Q: How can a nanobody grip a site that mixes a polar, acidic loop with a cluster of aromatic rings? The site belongs to the XisI protein of Cuspidothrix issatschenkoi.

The target sequence: MDRIETYRNMIRNALKSYLDISYANANIRNRAAFDSESDQYLIISEGWAEKKHLHSCLIHIEIINGKVWIQCDNTEYGVANELMQSGIPKEDIVLGFHEPNVRQYTGFAVA

The starting nanobody: EVQLVESGGGVVQPGGSLRLSCVASRIKFSLFHVAWYRQTPGNQRDWLATIYTQRPQIYADSVKGRFTVSRDNAKNTVYLQMNSLRPEDTALYYCRDLLRGYWGQGTLVTVSS

Predicted starting complex, target first:
């Protein structure tokens, strides 16, 4: 299994754990959308609190030029930490939710 | 929705200290990745610091050693402690929820004698 397919598996496995999260005050659930052809991996939180439609991205990961870009991470632990613990090296992870000039301070890849 | 409100700004003499607060609370979950910015008239907002839940905080070179970001999860609040303030720190200070892109309204800090 090549390096990128290994990363795809690690991403899918890490994100599946968020599908079991329950929200105490609403009919809200997490939904996965994984597309290996475009390398888009999303967890969407959606549902209703009374008359209010709640819809937001919990996690958005892409693979771009052989690196794992975290474009959105609304988790307490941090999905970057989880991916590193699964074996993705820091130099292959980009915190894409930071503007470019901030990324040099994060300890992850800049691009 | 998450809504951010900054507070704690004011007028302080050079060398003084201020602590700014950023509150985000609506749905019961933790505030995770928050950054502080500042803006002077006619300029873009400058990044100052970012706090995470499970990673070391990071700082811009211009404030490293003088500013400290921290959090109190029980109050769903993030703080910016500003020490050794200088006149060039005079600005409108914003917090930002990095995940949803929300900004606060800003709190004014003026450093002058």
């Amino acid at each position: 299994m090549d390096r990128i397919e290994t990363y795809r598996n690690m991403i899918r496995n890490a994100l599946k754990s968020y599908l079991d999260i329950s929200y105490a005050n609403a009919n809200i659930r997490n939904r996965a959308a994984f597309d290996s052809e475009s390398d888009q991996y999303l967890i969407i939180s959606e549902g209703w609190a009374e008359k209010k439609h709640l819809h937001s991205c919990l996690i958005h990961i892409e693979i771009i030029n052989g690196k794992v870009w975290i474009q959105c991470d609304n988790t307490e632990y941090g999905v970057a930490n989880e991916l590193m613990q699964s074996g993705i090296p820091k130099e292959d992870i980009v915190l894409g939710f930071h503007e470019p000039n901030v990324r040099q301070y994060t300890g992850f890849a800049v691009a | 929705e998450v809504q951010l409100v900054e507070s704690g700004g004011g007028v302080v003499q050079p060398g003084g200290s201020l602590r700014l607060s950023c509150v985000a609370s609506r749905i019961k979950f933790s505030l995770f990745h928050v950054a502080w910015y500042r803006q002077t008239p006619g300029n873009q907002r400058d990044w100052l610091a970012t706090i995470y839940t499970q990673r070391p905080q990071i700082y811009a070179d211009s404030v490293k050693g003088r500013f400290t970001v921290s959090r109190d999860n029980a109050k769903n609040t993030v703080y910016l402690q500003m020490n050794s303030l200088r006149p060039e720190d005079t600005a409108l200070y914003y917090c930002r929820d990095l995940l949803r892109g929300y900004w606060g309204q800003g709190t004014l800090v003026t450093v002058s004698s």

A: Polar groups need hydrogen-bond partners to replace the water they lose, while rings need a close-fitting cover. All structures and binding changes here are computed rather than measured, reflecting a model's assessment of each variant's interface. Numbering is sequential along each chain, with no antibody scheme.

Q: The starting design is the incumbent, the one to beat. In its CDR2, I58 rests against target Y105 and T106. What does I58L do?

A: The candidate ranks worse, and its placement on the target is uncertain. Leucine is the same size but branches differently, so shape probably matters here.

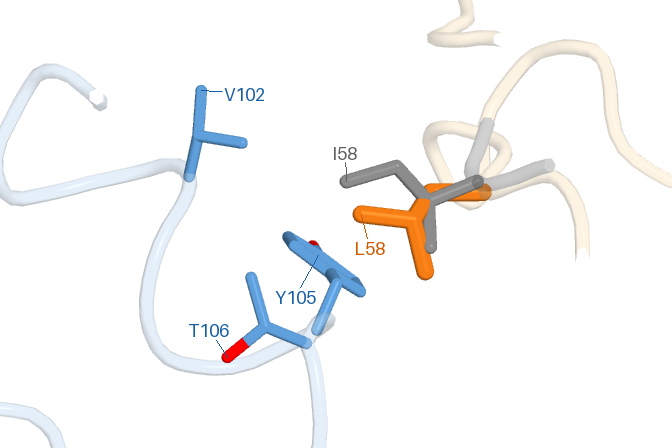
I58L beside target V102, Y105 and T106, with the old side chain in gray, the new one in orange and target residues in blue. Dashes in these pictures mark polar contacts in a single prediction; the text counts only contacts that most of the models share.

Q: G101 in the binder's CDR3 has no consistent contact with the target. What about G101Q?

A: Predicted binding is essentially unchanged, so the incumbent stays. The glutamine grazes target F97, and binder R96 gains a salt bridge to target E99, without apparent net benefit.

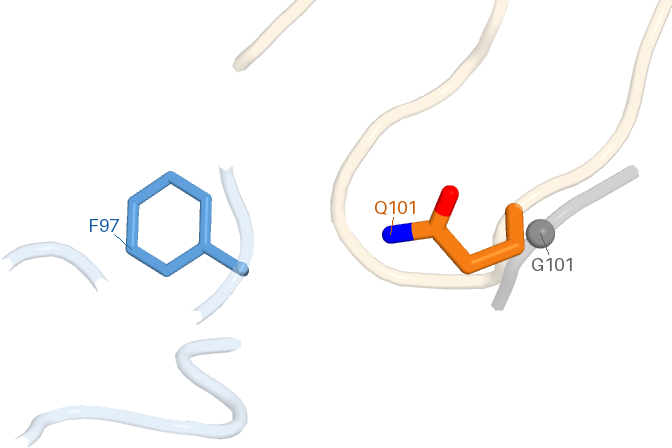
G101Q with target F97.

Q: Binder Q54, in CDR2, lies against target Y77 and hydrogen-bonds through its backbone to target N81. How does Q54R fare?

A: It ranks about level and is not kept. Arginine still meets Y77, but the N81 bond goes, as does binder H33's contact with target F97. This arrangement seems to tolerate a longer side chain.

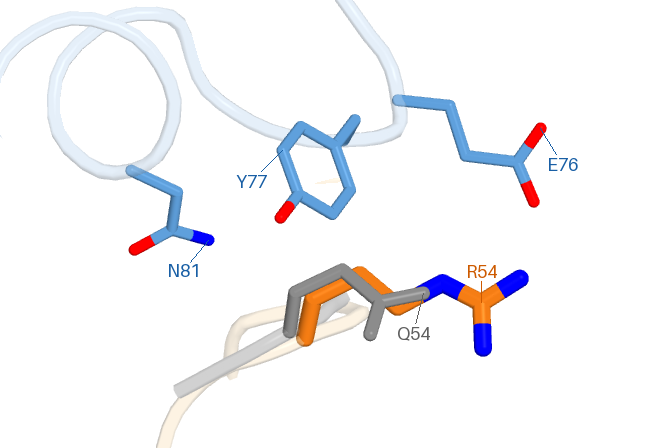
Q54R with target E76, Y77 and N81.

Q: In CDR1, binder F32 covers target N74, T75 and E76. What happens with F32G?

A: The candidate is predicted to bind more weakly, with no reliable docking. Glycine removes the ring and loosens the backbone, so the loss may reflect poorer coverage of that polar loop or a floppier CDR1.

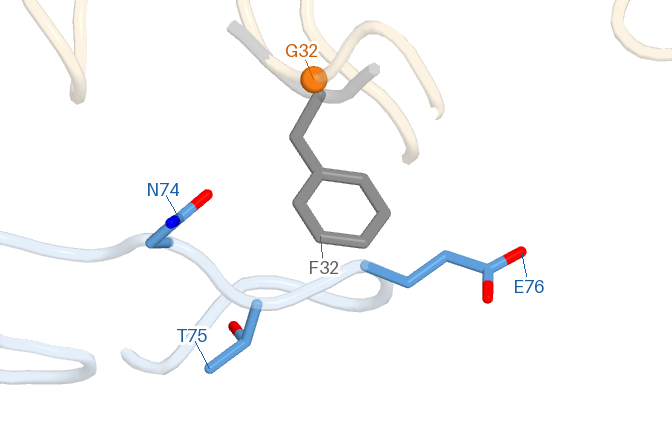
F32G with target N74, T75 and E76.

Q: Binder Y52, in CDR2, presses against target F97 and H98 and hydrogen-bonds to the latter. And Y52N?

A: That ranks far worse, and no clear binding arrangement emerges. Asparagine's short, polar amide is probably a poor match for the two rings.

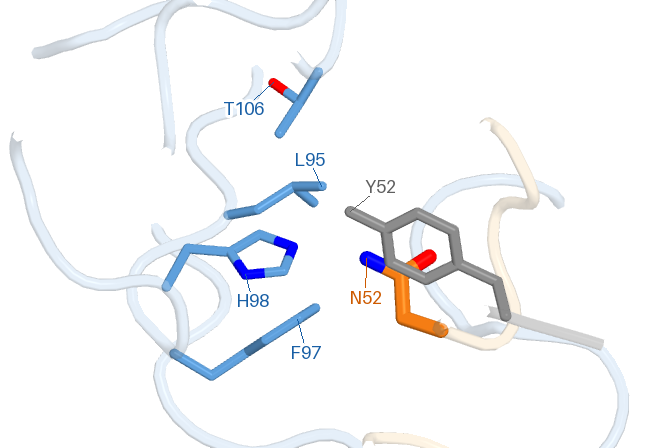
Y52N with target L95, F97, H98 and T106.

Q: Further along CDR2, R55 hydrogen-bonds to the backbone of target T106 and leans on target F108. What comes of R55G?

A: Weaker binding is predicted, and the nanobody's position is in doubt. Glycine can supply neither side-chain contact, and its flexibility may also unsettle the loop.

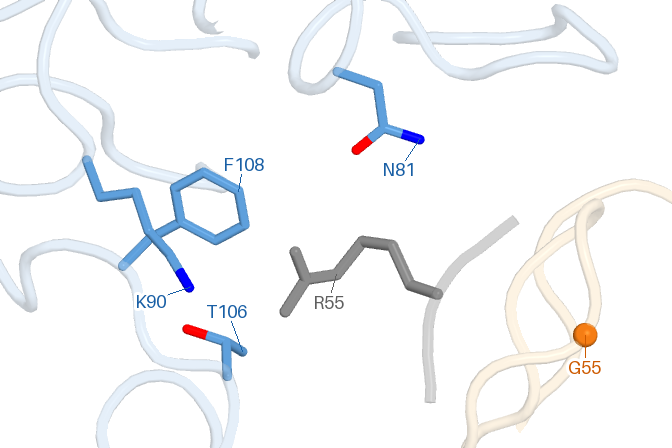
R55G laid onto the incumbent's pose, with target N81, K90, T106 and F108.

Q: Binder H33, in CDR1, hydrogen-bonds to the backbone of target D73 and touches target F97. How does H33G compare?

A: It ranks far worse, with no dependable placement. Histidine spans the polar loop and an aromatic neighbor, so removing it plausibly costs a hold on both.

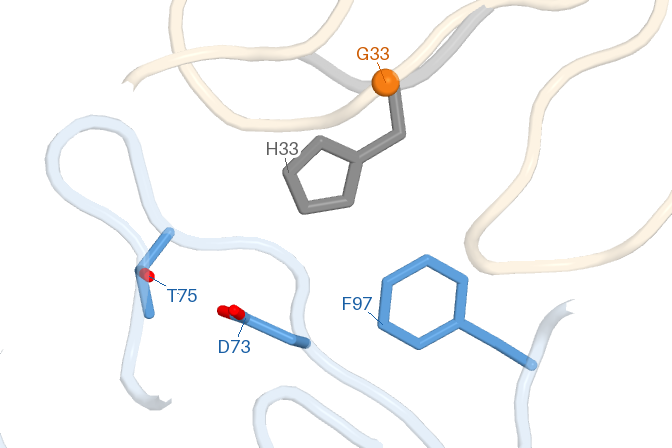
H33G laid onto the incumbent's pose, with target D73, T75 and F97.

Q: What if that histidine between target D73 and F97 becomes leucine, H33L?

A: This candidate is predicted to bind more weakly than the incumbent, and its contacts are unresolved. Leucine offers bulk but no side-chain hydrogen bond. Together with glycine, it suggests that both size and polarity count here.

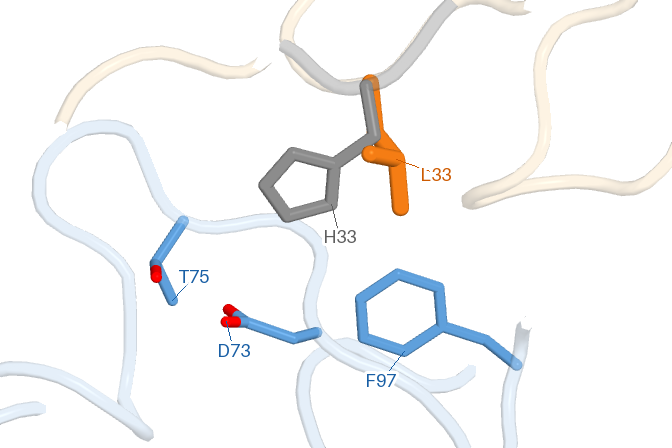
H33L laid onto the incumbent's pose, with target D73, T75 and F97.

Q: Binder F29, also in CDR1, makes no lasting contact with the target. What does F29Y change?

A: The ranking hardly moves, and the incumbent remains. Tyrosine finds no regular partner either, so its hydroxyl presumably adds nothing to the interface.

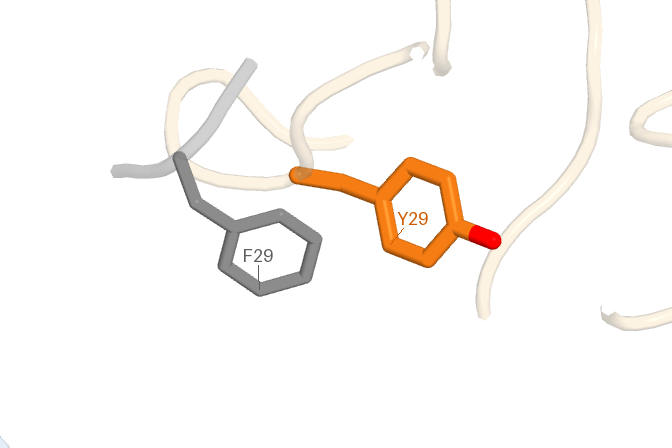
F29Y with the old binder laid onto the new pose and no target residue near enough to draw.

Q: In CDR3, binder L98 only brushes target F97 and H98. How does L98N do?

A: It ranks worse and cannot be placed with confidence. Such light contacts do not readily explain the drop, though leucine may help shape CDR3 or shelter the rings from water.

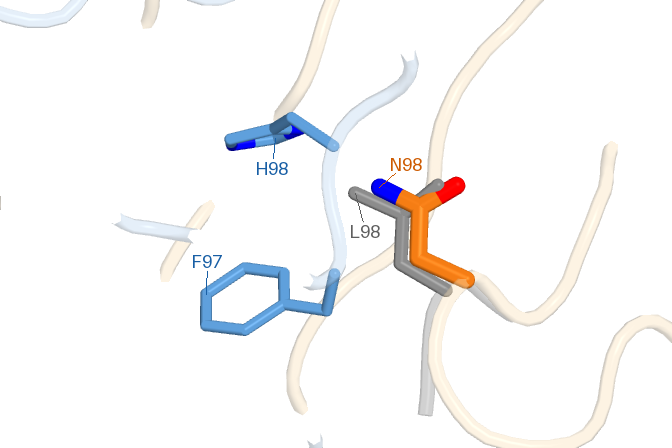
L98N with target F97 and H98.

Q: Back at binder Y52, with its hold on target F97 and H98, what does Y52T give?

A: The candidate is predicted to bind more tightly and becomes the incumbent. Threonine only skims those rings and loses the H98 hydrogen bond, but the nanobody shifts. Binder Q54 now meets target F108, binder L99 meets target F97, and binder N73, in the framework, hydrogen-bonds to target E76.

In exchange, binder T53 loses its bond to the target's E76 backbone, while binder Q54 and R55 leave target Y77 and F108, respectively. The gain probably comes from this reseating. Since asparagine ranks far worse, being small is not enough, and threonine's branched shape may matter.

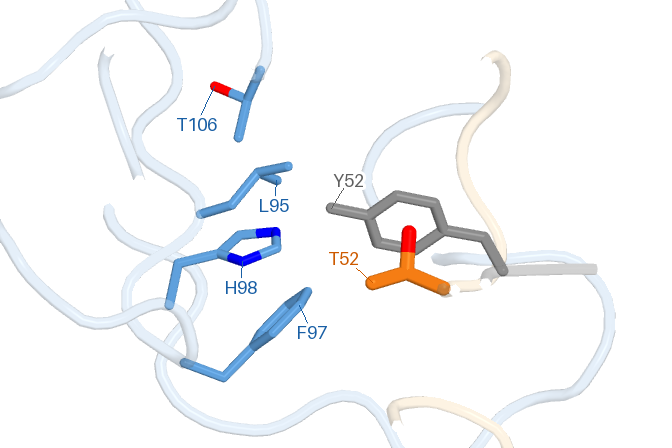
Y52T with target L95, F97, H98 and T106.

Q: With Y52T carried forward, binder Q54 sits against target A80 and F108. What does Q54R do here?

A: It ranks far worse, leaving no trustworthy pose. The same mutation is neutral in the starting design, so the shift seems to put this side chain where arginine's length or charge no longer fits.

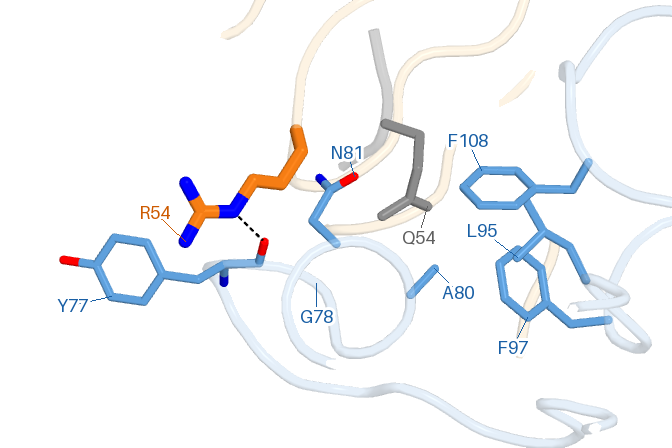
Q54R with target Y77, G78, A80, N81, L95, F97 and F108.

Q: Binder G101 still has no regular target partner. How does G101Q fare in this incumbent?

A: Much weaker binding is predicted, and the docking is ambiguous. No lost glycine contact explains it. Perhaps the shifted arrangement needs a CDR3 backbone shape that glycine adopts more easily.

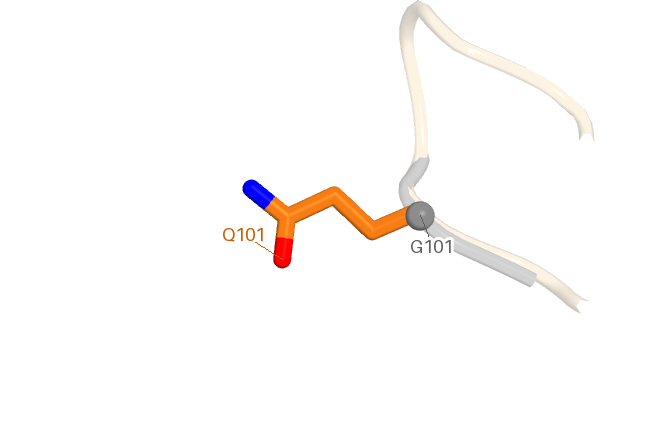
G101Q laid onto the incumbent's pose, with no target residue near enough to draw.

Q: In CDR2, binder T53 lies along target E76, Y77 and G78. What about T53R?

A: The candidate ranks far worse and has no well-defined position. Arginine could in principle pair with the loop's acidic residues, but its bulky charged tip may not fit so close to the target's backbone.

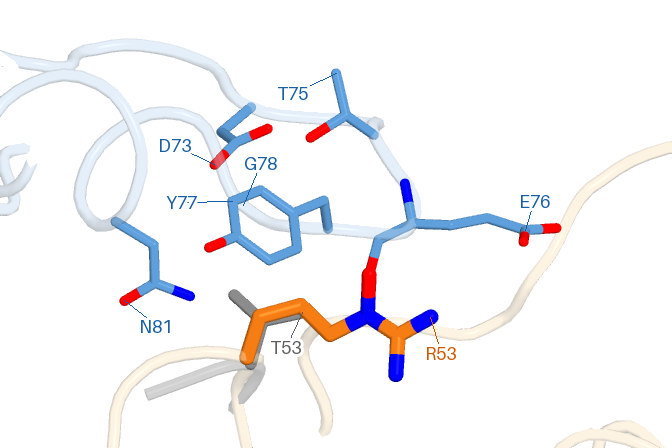
T53R with target D73, T75, E76, Y77, G78 and N81.

Q: Binder R96, in CDR3, keeps no consistent contact with the target. What follows from R96Y?

A: It is predicted to bind far more weakly, with its placement unresolved. Direct contacts give no explanation. Arginine might support CDR3 or offer a favorable charge near target E99.

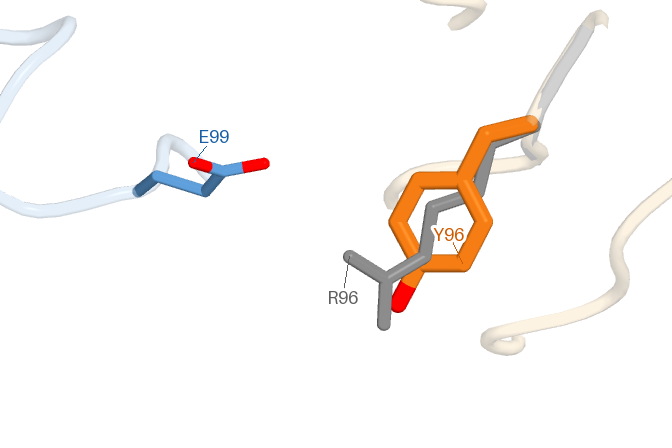
R96Y laid onto the incumbent's pose, with target E99.

Q: And if binder T53, beside target E76, Y77 and G78, takes the mutation T53Q?

A: That ranks far better, giving a new incumbent with both Y52T and T53Q. Glutamine hydrogen-bonds to the backbones of target D73 and T75 and to the D73 side chain. It stays against target Y77 and G78, while its own backbone bonds to target N81.

Binder H33 also gains packing against target D73, and binder Q54 bonds to N81, although binder L99 leaves target F97. The likely reason is that a neutral amide, able to donate and accept hydrogen bonds, reaches partners beyond threonine's range without arginine's bulk.

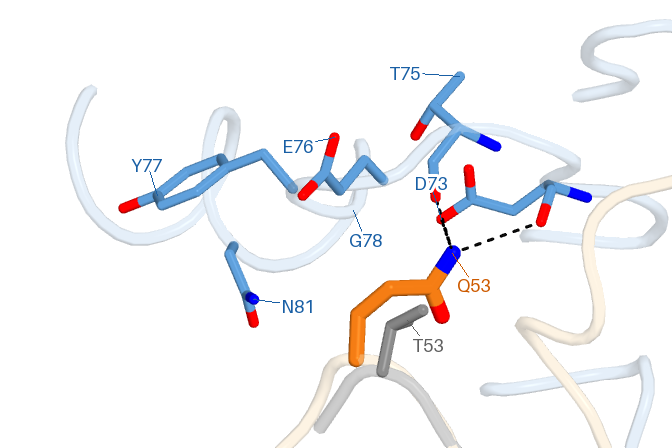
T53Q with target D73, T75, E76, Y77, G78 and N81.

Q: Binder T52 now rests on target F97. What happens when T52Y restores the tyrosine?

A: Binding is predicted to be far weaker. Tyrosine regains its contact and hydrogen bond with target H98, binder Q53 meets target E76, and binder Q54 recovers its original contacts with target Y77 and N81. But Q53 loses its bonds to target D73, and binder H33 no longer nestles against that residue. The larger ring apparently keeps Q53 from seating fully, so a local gain can cost more next door.

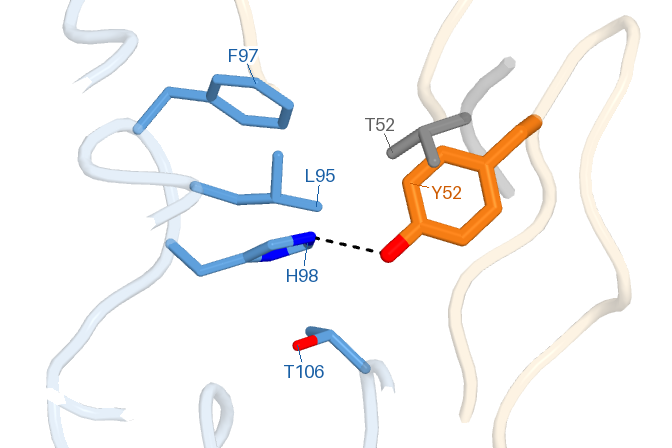
T52Y with target L95, F97, H98 and T106.

Q: In the incumbent, Q54 hydrogen-bonds to target N81 and touches target L95 and F108. How does Q54R rank in this setting?

A: Far worse, and the complex is too uncertain to read contacts from. As in the previous incumbent, this position lies by F108, in surroundings that probably suit a neutral amide better than a long cation.

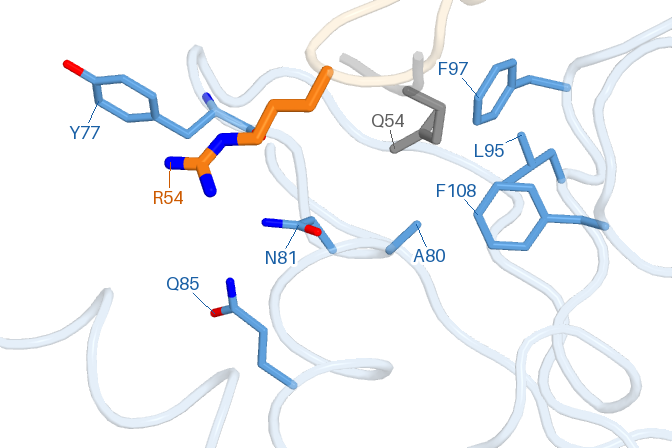
Q54R with target Y77, A80, N81, Q85, L95, F97 and F108.

Q: Binder G101 remains without a stable target contact. What does G101Q do alongside Y52T and T53Q?

A: The candidate is predicted to bind far more weakly. The new glutamine finds no steady partner, the nanobody moves, and binder Q53 loses its hydrogen bonds to target D73 and N81. A change in CDR3 thus seems able to disturb CDR2's seating, although the starting arrangement tolerates it.

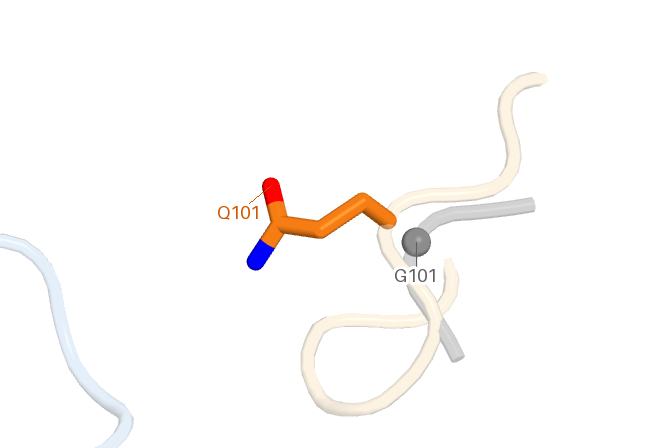
G101Q, with no target residue near enough to draw.

Q: Which design comes out best overall?

A: The one carrying Y52T and T53Q. It ranks far better than the start, and its interface is predicted with confidence.

Its sequence: EVQLVESGGGVVQPGGSLRLSCVASRIKFSLFHVAWYRQTPGNQRDWLATITQQRPQIYADSVKGRFTVSRDNAKNTVYLQMNSLRPEDTALYYCRDLLRGYWGQGTLVTVSS

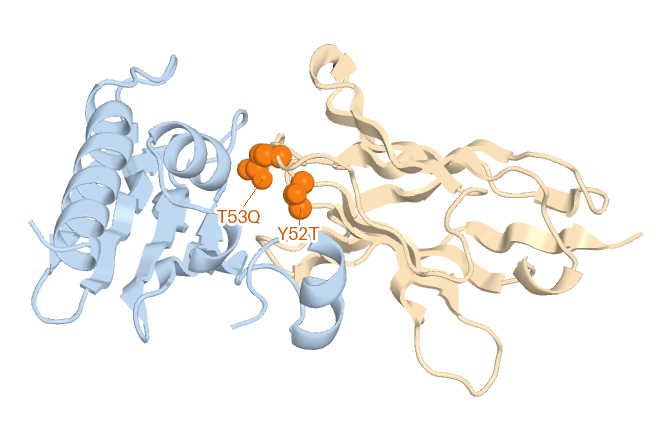
The final complex, with the target in pale blue, the binder in pale orange and the side chains changed by Y52T and T53Q as orange spheres.

Q: So what does this target want from a binder?

A: At the target's polar loop, the predictions favor well-placed hydrogen bonds backed by close packing. Binder Q53 supplies an amide for target D73 and T75, with a compact threonine at binder position 52 apparently letting it settle. Binder H33 links target D73 and F97 with a polar ring, binder F32 covers target N74 through E76, and binder Q54 fits a neutral amide among target N81, L95 and F108.

Around the target's aromatic residues, they favor shaped, nonpolar surfaces, with isoleucine preferred over leucine at binder position 58, against target Y105. Binder W47 also meets Y105, binder T50 meets target H98, and binder Y37 bonds to target E99, though no mutation tests these.

The predictions disfavor glycine at binder positions 32, 33 and 55, leucine at 33, and asparagine at 52 or 98. Once T52 is in place, they also disfavor arginine at 53 or 54, tyrosine at 96, glutamine at 101 and a return to Y52. Positions with little direct contact can still matter, and a mutation that is neutral in one pose can be costly in another.